Reading a nanobody interface, one variant at a time

The target is a fluoroacetyl-CoA-specific thioesterase-like domain-containing protein from Desulfobulbus sp., possibly just one domain of it: MKHTMPTPVGSEDNQFSEIFQVTPADCISAIDDSLPSLLGTYILVKWMEIVSAKNSNRQLDDRHLTVGERITIEHTGMAVPGEDVTILSVLERQEKRKIYFRLEAVCKGKTIATGTHKRAVLPLKILKRMMADL

The starting binder is a 115-residue nanobody: QVQLVESGGGLVQAGGSLRLSCAASGFIFGLVTMYWYRQAPGKEREWVAAIDLDGDDKEYADSVKGRFTISRDNAKNTVYLQMNSLKPEDTAVYYCYVKRQREYWGQGTQVTVSA

In silico complex, binder last:
């Protein structure tokens, strides 16, 4: 039994990728000089959210935005300064005003991380009202 | 590729009803507000109705309030316009519209209301 994805668009429209070149500032050595110059898990989280936000922004109208609610990552490979990391974000599913992404990071043709991400779709005017109450 | 295909137009007598449909493809339907516009001969295109992502918020031009109802079925990627109590001034080409990165218009469907 296969399930049907509810997405009305072709597969290329529900996904987005971006390449990031690793810098020394992206490495765990930026946390503590005694640590090696290896791409930090927290930087992968940052890049994955950036690419997912851009993915959703390409889909949305100008009355809405998205905010992150959850991200999970399994960091399985290394990257060093000067290497290119491709972040792929696939908008997999929508339930009302929640959208769900599958994530992958690739370096030198090998997967170095996978993950999932959940974002909430908010009307812009609702967010402005919430921020005015802070 | 974004496509919007309207259907359901036709000729109807004043006081009658029609239901328009717009089938959407090439984008994630549940992430956009959908709109109906219309253009009468010799006039500029005018907004008619809008419906938010999940159908909870609907907006109407004053000229159609109480007579027209917009709805959507996200499982079918379709937006509808139920037009009741039609008047000759409702005669127009009706367009489905969405704005994502840029504006997209359907081909339109002709509605003609005879006296």
């Amino acid at each position: 039994m296969k399930h049907t994805m509810p997405t009305p668009v072709g597969s290329e429209d529900n996904q987005f990728s971006e390449i990031f070149q690793v810098t020394p500032a992206d490495c765990i050595s930026a946390i503590d000089d005694s640590l090696p110059s290896l791409l930090g898990t927290y930087i992968l989280v940052k890049w994955m959210e950036i690419v997912s936000a851009k993915n959703s922004n390409r889909q949305l109208d100008d009355r809405h935005l998205t905010v992150g609610e959850r991200i999970t990552i399994e960091h399985t490979g290394m990257a060093v300064p000067g290497e290119d990391v491709t972040i792929l974000s696939v908008l997999e599913r929508q339930e009302k005003r929640k959208i769900y992404f599958r994530l992958e990071a690739v370096c030198k043709g090998k997967t170095i991380a996978t993950g999932t991400h959940k974002r909430a779709v908010l009307p812009l005017k609702i967010l402005k009202r919430m921020m005015a109450d802070l | 590729q974004v496509q919007l295909v309207e259907s359901g137009g036709g000729l109807v007598q004043a006081g009658g009803s029609l239901r328009l449909s717009c089938a959407a493809s090439g984008f994630i339907f549940g992430l956009v507000t959908m709109y109906w516009y219309r253009q009468a001969p010799g006039k500029e295109r005018e907004w008619v109705a809008a419906i938010d992502l999940d159908g909870d918020d609907k907006e109407y031009a004053d000229s159609v309030k109480g007579r027209f109802t917009i709805s959507r079925d996200n499982a079918k990627n379709t937006v509808y316009l139920q037009m009741n109590s039609l008047k000759p001034e409702d005669t127009a080409v009706y367009y489905c519209y969405v704005k994502r990165q840029r504006e997209y218009w359907g081909q339109g469907t002709q509605v003609t209301v005879s006296a």

The site centers on a target loop, L60 to R63, flanked by helical R58 and Q59 and strand residue H64. Target D13, N14, L91, Q94, K96, R97, I99, V121 and K125 lie around it. Numbering is sequential along each chain, rather than by an antibody scheme.

Nothing here is measured in a lab: every structure and outcome is a computed prediction. Each variant is built on, and compared with, the best design so far, called the reference.

1. Q: Binder E59, in CDR2, forms a salt bridge with target R63. R100, in CDR3, pairs with target D13 and hydrogen-bonds to the backbone of target R58. What do E59Q and R100M do? A: The modelled interaction gets weaker. The new glutamine finds no lasting partner, and M100 rests against target Q59. Losing the charge pairs probably hurts, though the cost cannot be divided between the edits.

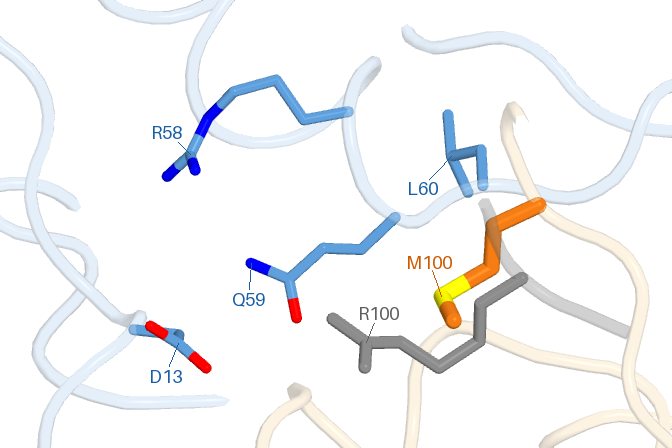
R100M near target D13, R58 and Q59, with the old side chain gray, the new one orange and target residues blue. Here and below, any dashes link polar atoms that lie close in one sampled model; some don't hold up in repeat predictions, and the text doesn't count them.

2. Q: In CDR2, L53 lies against target H64 and R97, while binder K58 has no regular partner. How do L53I and K58I fare? A: Predicted binding stays about level, so the reference stands. I53 keeps target R97 and trades H64 for V121, while I58 stays out of contact. One aliphatic side chain apparently substitutes for another at 53.

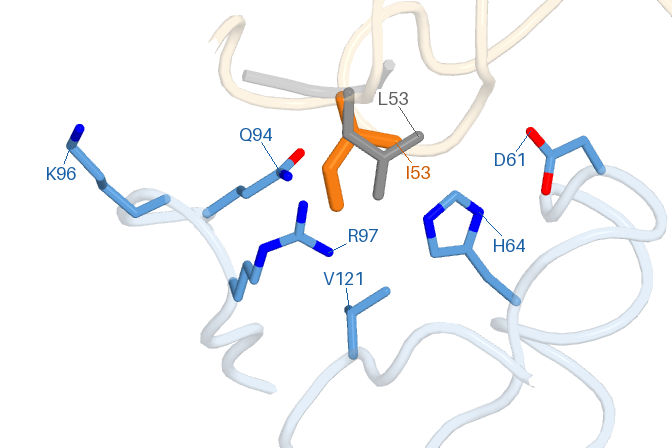
L53I among target H64, R97 and V121.

3. Q: CDR1's I28 nestles against target N14, Q59 and L91, and CDR2's D54 pairs with target R97. What follows from I28N and D54L? A: The modelled interaction gets stronger, and both edits enter the reference. N28 hydrogen-bonds to target N14 and Q59, L54 lies along target K96 and R97, and binder D57 gains a salt bridge with target K125. An amide plausibly suits amide neighbors, and leucine the hydrocarbon stems of basic residues, but neither edit can claim the gain alone.

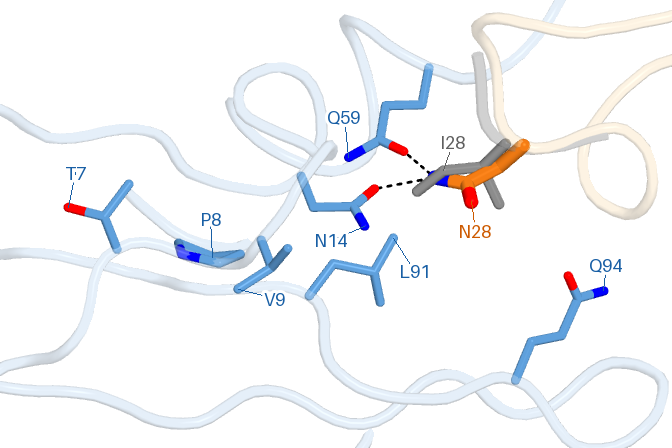
I28N beside target N14, Q59 and L91.

4. Q: In CDR1, the G30 backbone hydrogen-bonds to target Q94, and L31 touches target L60 and Q94. What happens with G30F and L31F? A: This variant has a weaker modelled interaction. F30 leans on target Q94, while F31 reaches target S56, Q59, L60, L91 and I99 and forms a backbone hydrogen bond with D61. However, the pose shifts, and N28 loses its bond to target N14. The two rings may be too bulky for the earlier fit.

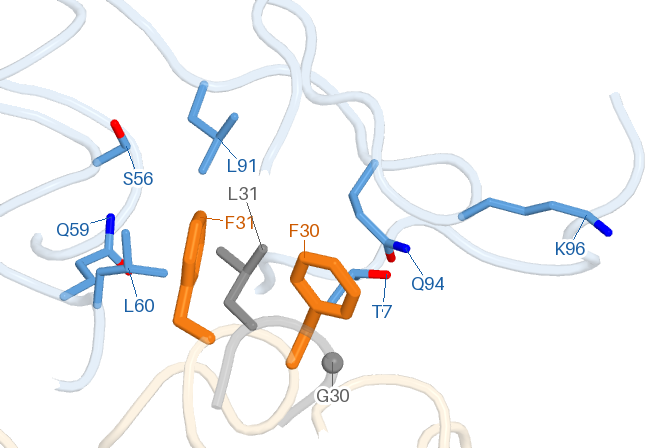
G30F and L31F near target Q59, L60, L91 and Q94.

5. Q: Y35, at the end of CDR1, rests on and hydrogen-bonds to target R63, and L54 contacts target K96 and R97. Where do Y35P and L54M lead? A: To weaker predicted binding. M54 keeps leucine's partners, but P35 lets go of target R63, and the binder's R100 and Q101 lose their contacts with target R58. Proline, which cannot donate a backbone hydrogen bond, is the likelier cause, though it is not tested alone.

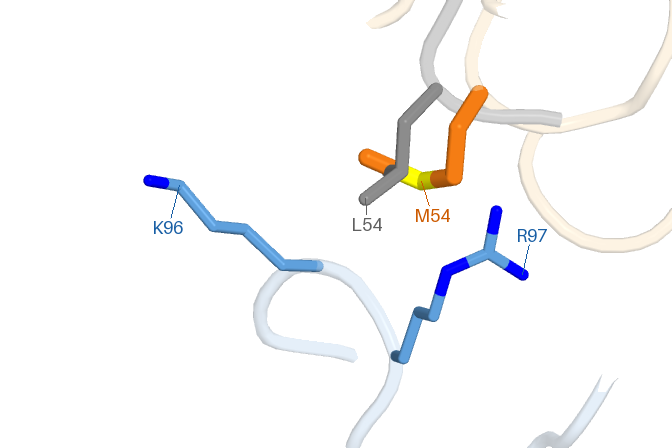
L54M beside target K96 and R97.

6. Q: CDR2's D52 hydrogen-bonds to target H64 and pairs with target R97, while R100 bonds to the backbone of target R58. What about D52N and R100G? A: The modelled interaction gets much weaker. N52 only grazes target H64, G100 holds nothing, and Y35 comes away from target R63. Removing polar anchors from two loops at once probably explains the large drop.

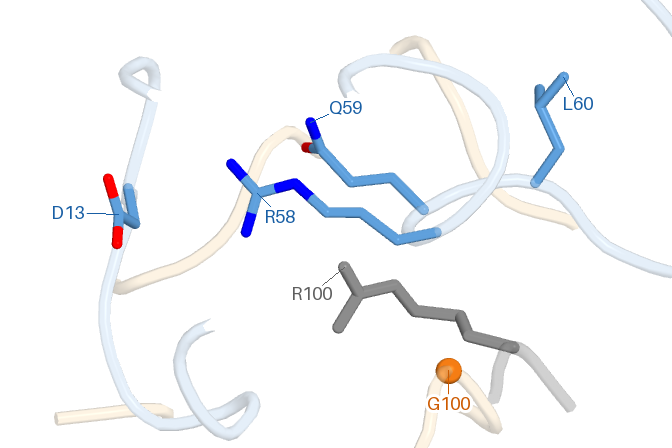
R100G near target D13, R58 and Q59.

7. Q: F27, in CDR1, has no consistent partner on the target. Does F27D matter? A: It does, and predicted binding weakens. D27 touches target N14 but sits close to target D13, and R100 loses its bond to the backbone of target R58. Repulsion between the two aspartates is a likely reason.

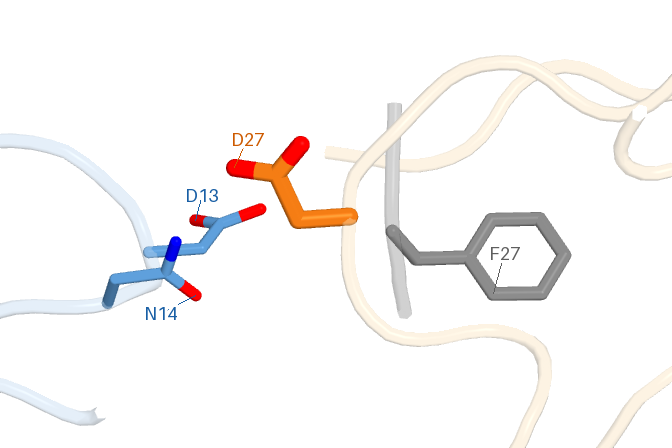
F27D near target D13 and N14.

8. Q: G30 bonds through its backbone to target Q94, and D52 engages target H64 and R97. What is the effect of G30D and D52T? A: The modelled interaction becomes far weaker. The binder cannot be placed reliably, so there are no new contacts to interpret. Losing glycine's compactness, the charge at 52, or both could be responsible.

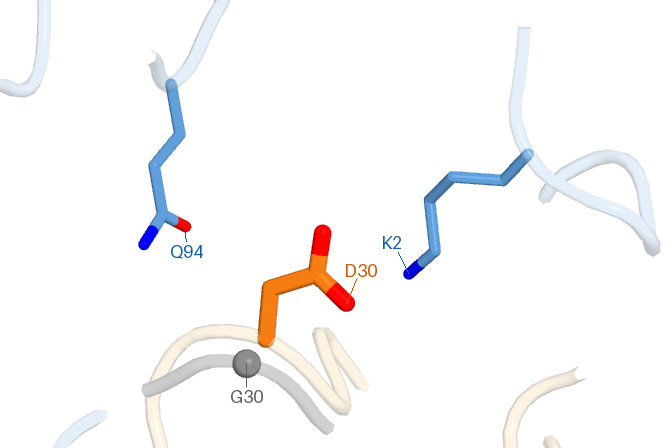
G30D with target K2 and Q94.

9. Q: In the reference, CDR3's K99 only brushes target L60, D61 and D62. How does K99Y compare? A: The modelled interaction strengthens, and Y99 is carried forward. Its ring lies against target D62, while binder V32 gains contact with target D61 and Q101 bonds to the backbone of target R58. A broad ring seems to seat this loop better than a flexible lysine, despite the acidic surroundings.

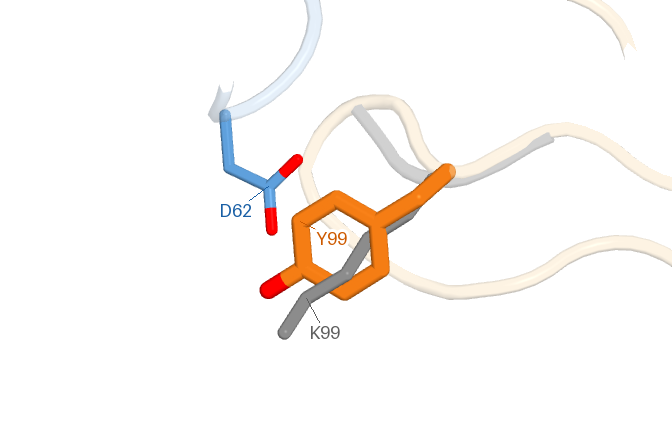
K99Y beside target D62.

10. Q: V32, in CDR1, now sits against target D61. What does the larger side chain of V32L bring? A: A weaker modelled interaction. L32 touches target L60 instead, T33 loses its backbone hydrogen bond to target D61, and Y99 leaves target D62. The altered shape probably nudges its neighbors out of position.

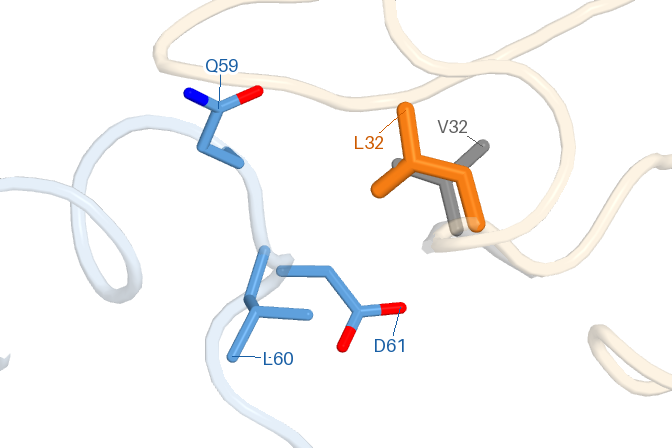
V32L near target Q59, L60 and D61.

11. Q: Starting again from V32 against target D61, what does the smaller, polar V32S bring? A: Predicted binding falls sharply. S32 hardly reaches target Q59, and the same T33 and Y99 contacts disappear. Y35 also loses its bond to target R63, and R100 comes near the like-charged target R58. Taken with V32L, this suggests that valine's size and branching support the surrounding contacts.

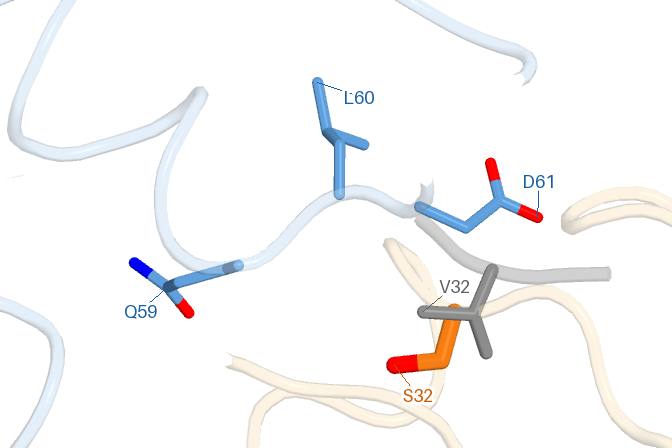
V32S near target Q59, L60 and D61.

12. Q: Y35 hydrogen-bonds to target R63. What comes of Y35D? A: The modelled interaction gets stronger, and D35 joins the reference. It forms a salt bridge with target R63, while T33 settles against that arginine and Y99 extends to target D61. A short acid likely complements the positive charge better than tyrosine's hydroxyl does.

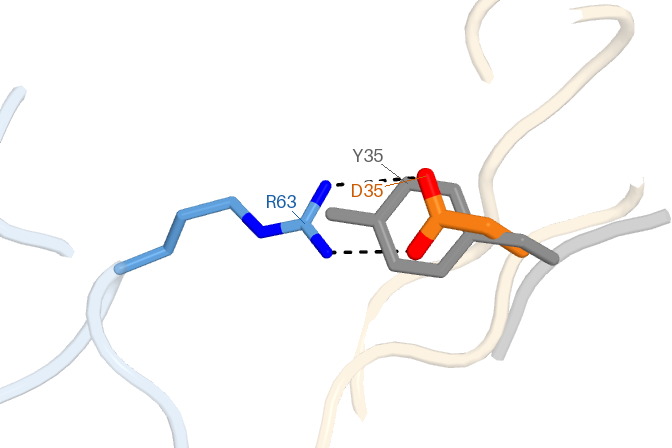
Y35D facing target R63.

13. Q: L31 sits among target Q59, L60, Q94 and I99, and binder Y97, in CDR3, skims target R63. What do L31R and Y97K do? A: They leave the modelled interaction much weaker. R31 hydrogen-bonds to target N14, Q59 and Q94 but gives up L60 and I99. K97 puts a positive charge near target R63, and R100 loses its bonds to target R58 and Q59. Lost nonpolar packing and charge repulsion may both contribute.

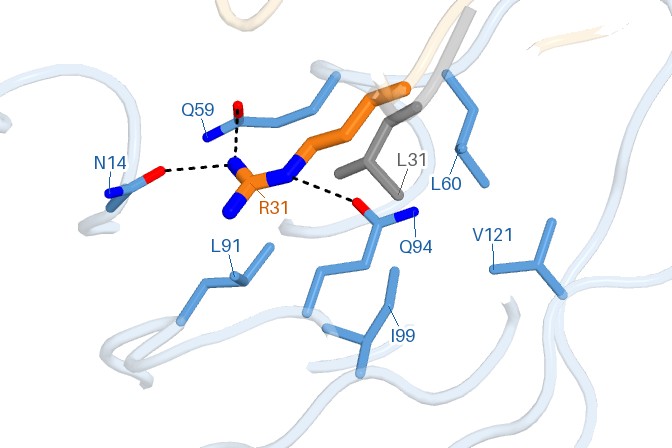
L31R among target N14, Q59, L60, L91, Q94 and I99.

14. Q: F27 still makes no lasting contact. How does F27L fare? A: Predicted binding is essentially unchanged, and F27 stays. L27 has no partner either, and the L53 contact with target R97 and the R100 bond to target Q59 lapse without evident cost. This fits the idea that D27's problem is its charge.

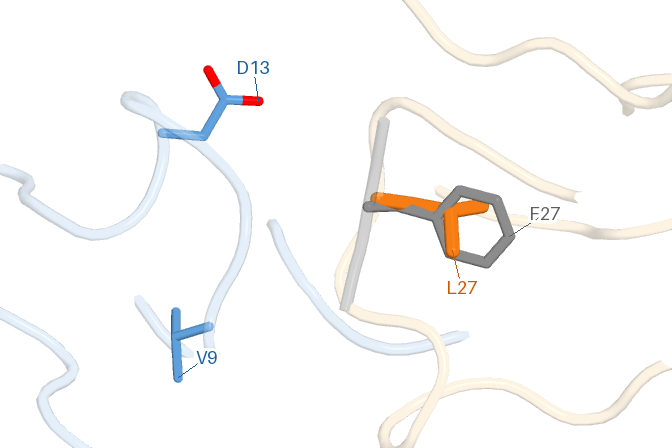
F27L near target V9 and D13.

15. Q: Binder K58, in CDR2, does not regularly touch the target. What follows from K58T? A: The modelled interaction holds steady, and the reference is kept. T58 also stays clear of the target, consistent with a position outside the interface.

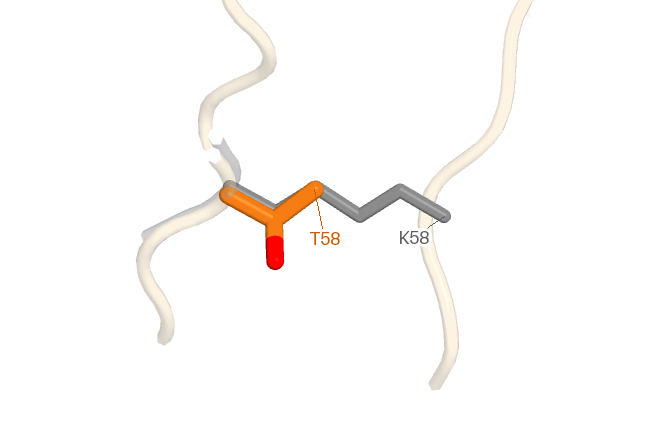
K58T, with no target residue close enough to be drawn.

16. Q: L54 lies along target K96 and R97, and Y99 against target D61 and D62. What happens when L54D and Y99K restore the starting residues? A: The modelled interaction weakens greatly. D54 forms a salt bridge with target R97, and K99 with target D62. However, binder D56 loses its own pairing with R97, and R100 and Q101 lose bonds to target Q59 and R58, respectively. The restored charge pairs apparently cannot replace the fit of leucine and tyrosine, though each edit's share is unknown.

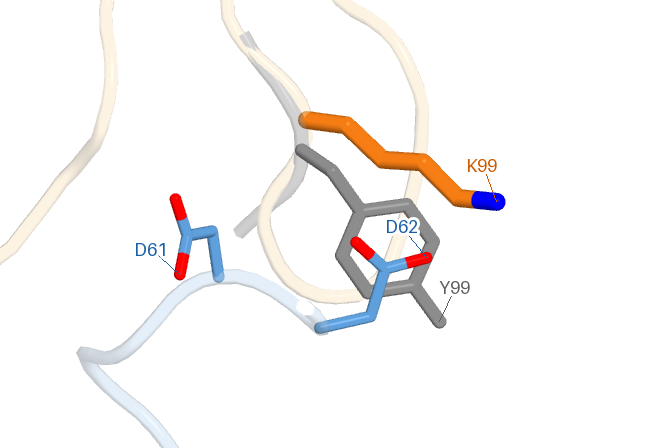
Y99K beside target D61 and D62.

17. Q: G26, in CDR1, has only a glancing contact with target D13. What does G26N do? A: Predicted binding hardly moves, so G26 is retained. N26 finds no stable partner, suggesting that this edge position contributes little.

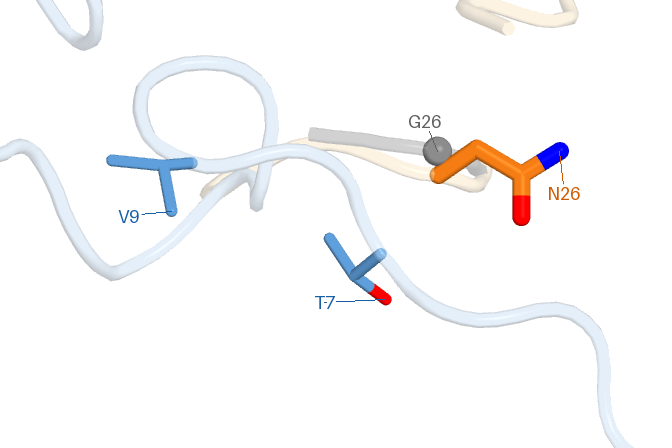
G26N near target T7 and V9.

The best design is the reference from variant 12, carrying I28N, Y35D, D54L and K99Y. Its interface is confidently modelled, and its predicted binding is far stronger than at the start: QVQLVESGGGLVQAGGSLRLSCAASGFNFGLVTMDWYRQAPGKEREWVAAIDLLGDDKEYADSVKGRFTISRDNAKNTVYLQMNSLKPEDTAVYYCYVYRQREYWGQGTQVTVSA

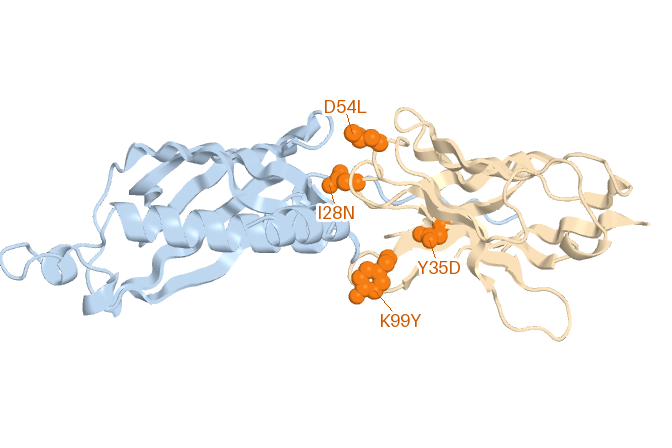
The final complex, with the target pale blue, the binder pale orange and side chains that differ from the start as orange spheres.

The predictions favor a binder that grips the target's L60 to R63 loop with valine at 32, hydrogen-bonding T33, an acid at 35 and tyrosine at 99. In CDR1, they also favor an amide at 28 for target N14 and Q59, glycine at 30 by target Q94, and leucine at 31 for target L60 and I99. The target's basic patch is met by binder acids, D52 and D56 at R97 and E59 at K125, alongside aliphatic side chains at 53 and 54. In CDR3, R100 pairs with target D13 and, with Q101, holds the backbone of target R58. Many of these preferences rest on paired edits or on contacts alone, while those at 32, 35 and 99 have single-edit support.

The predictions disfavor an acid near target D13 and leucine or serine at 32. Less certainly, they disfavor a base near target R63, bulky rings at 30 and 31, proline at 35, and removing the charge at 52 or 100. Binder positions 26 and 58 appear tolerant. Added salt bridges and hydrogen bonds seem to help only when the neighboring contacts survive.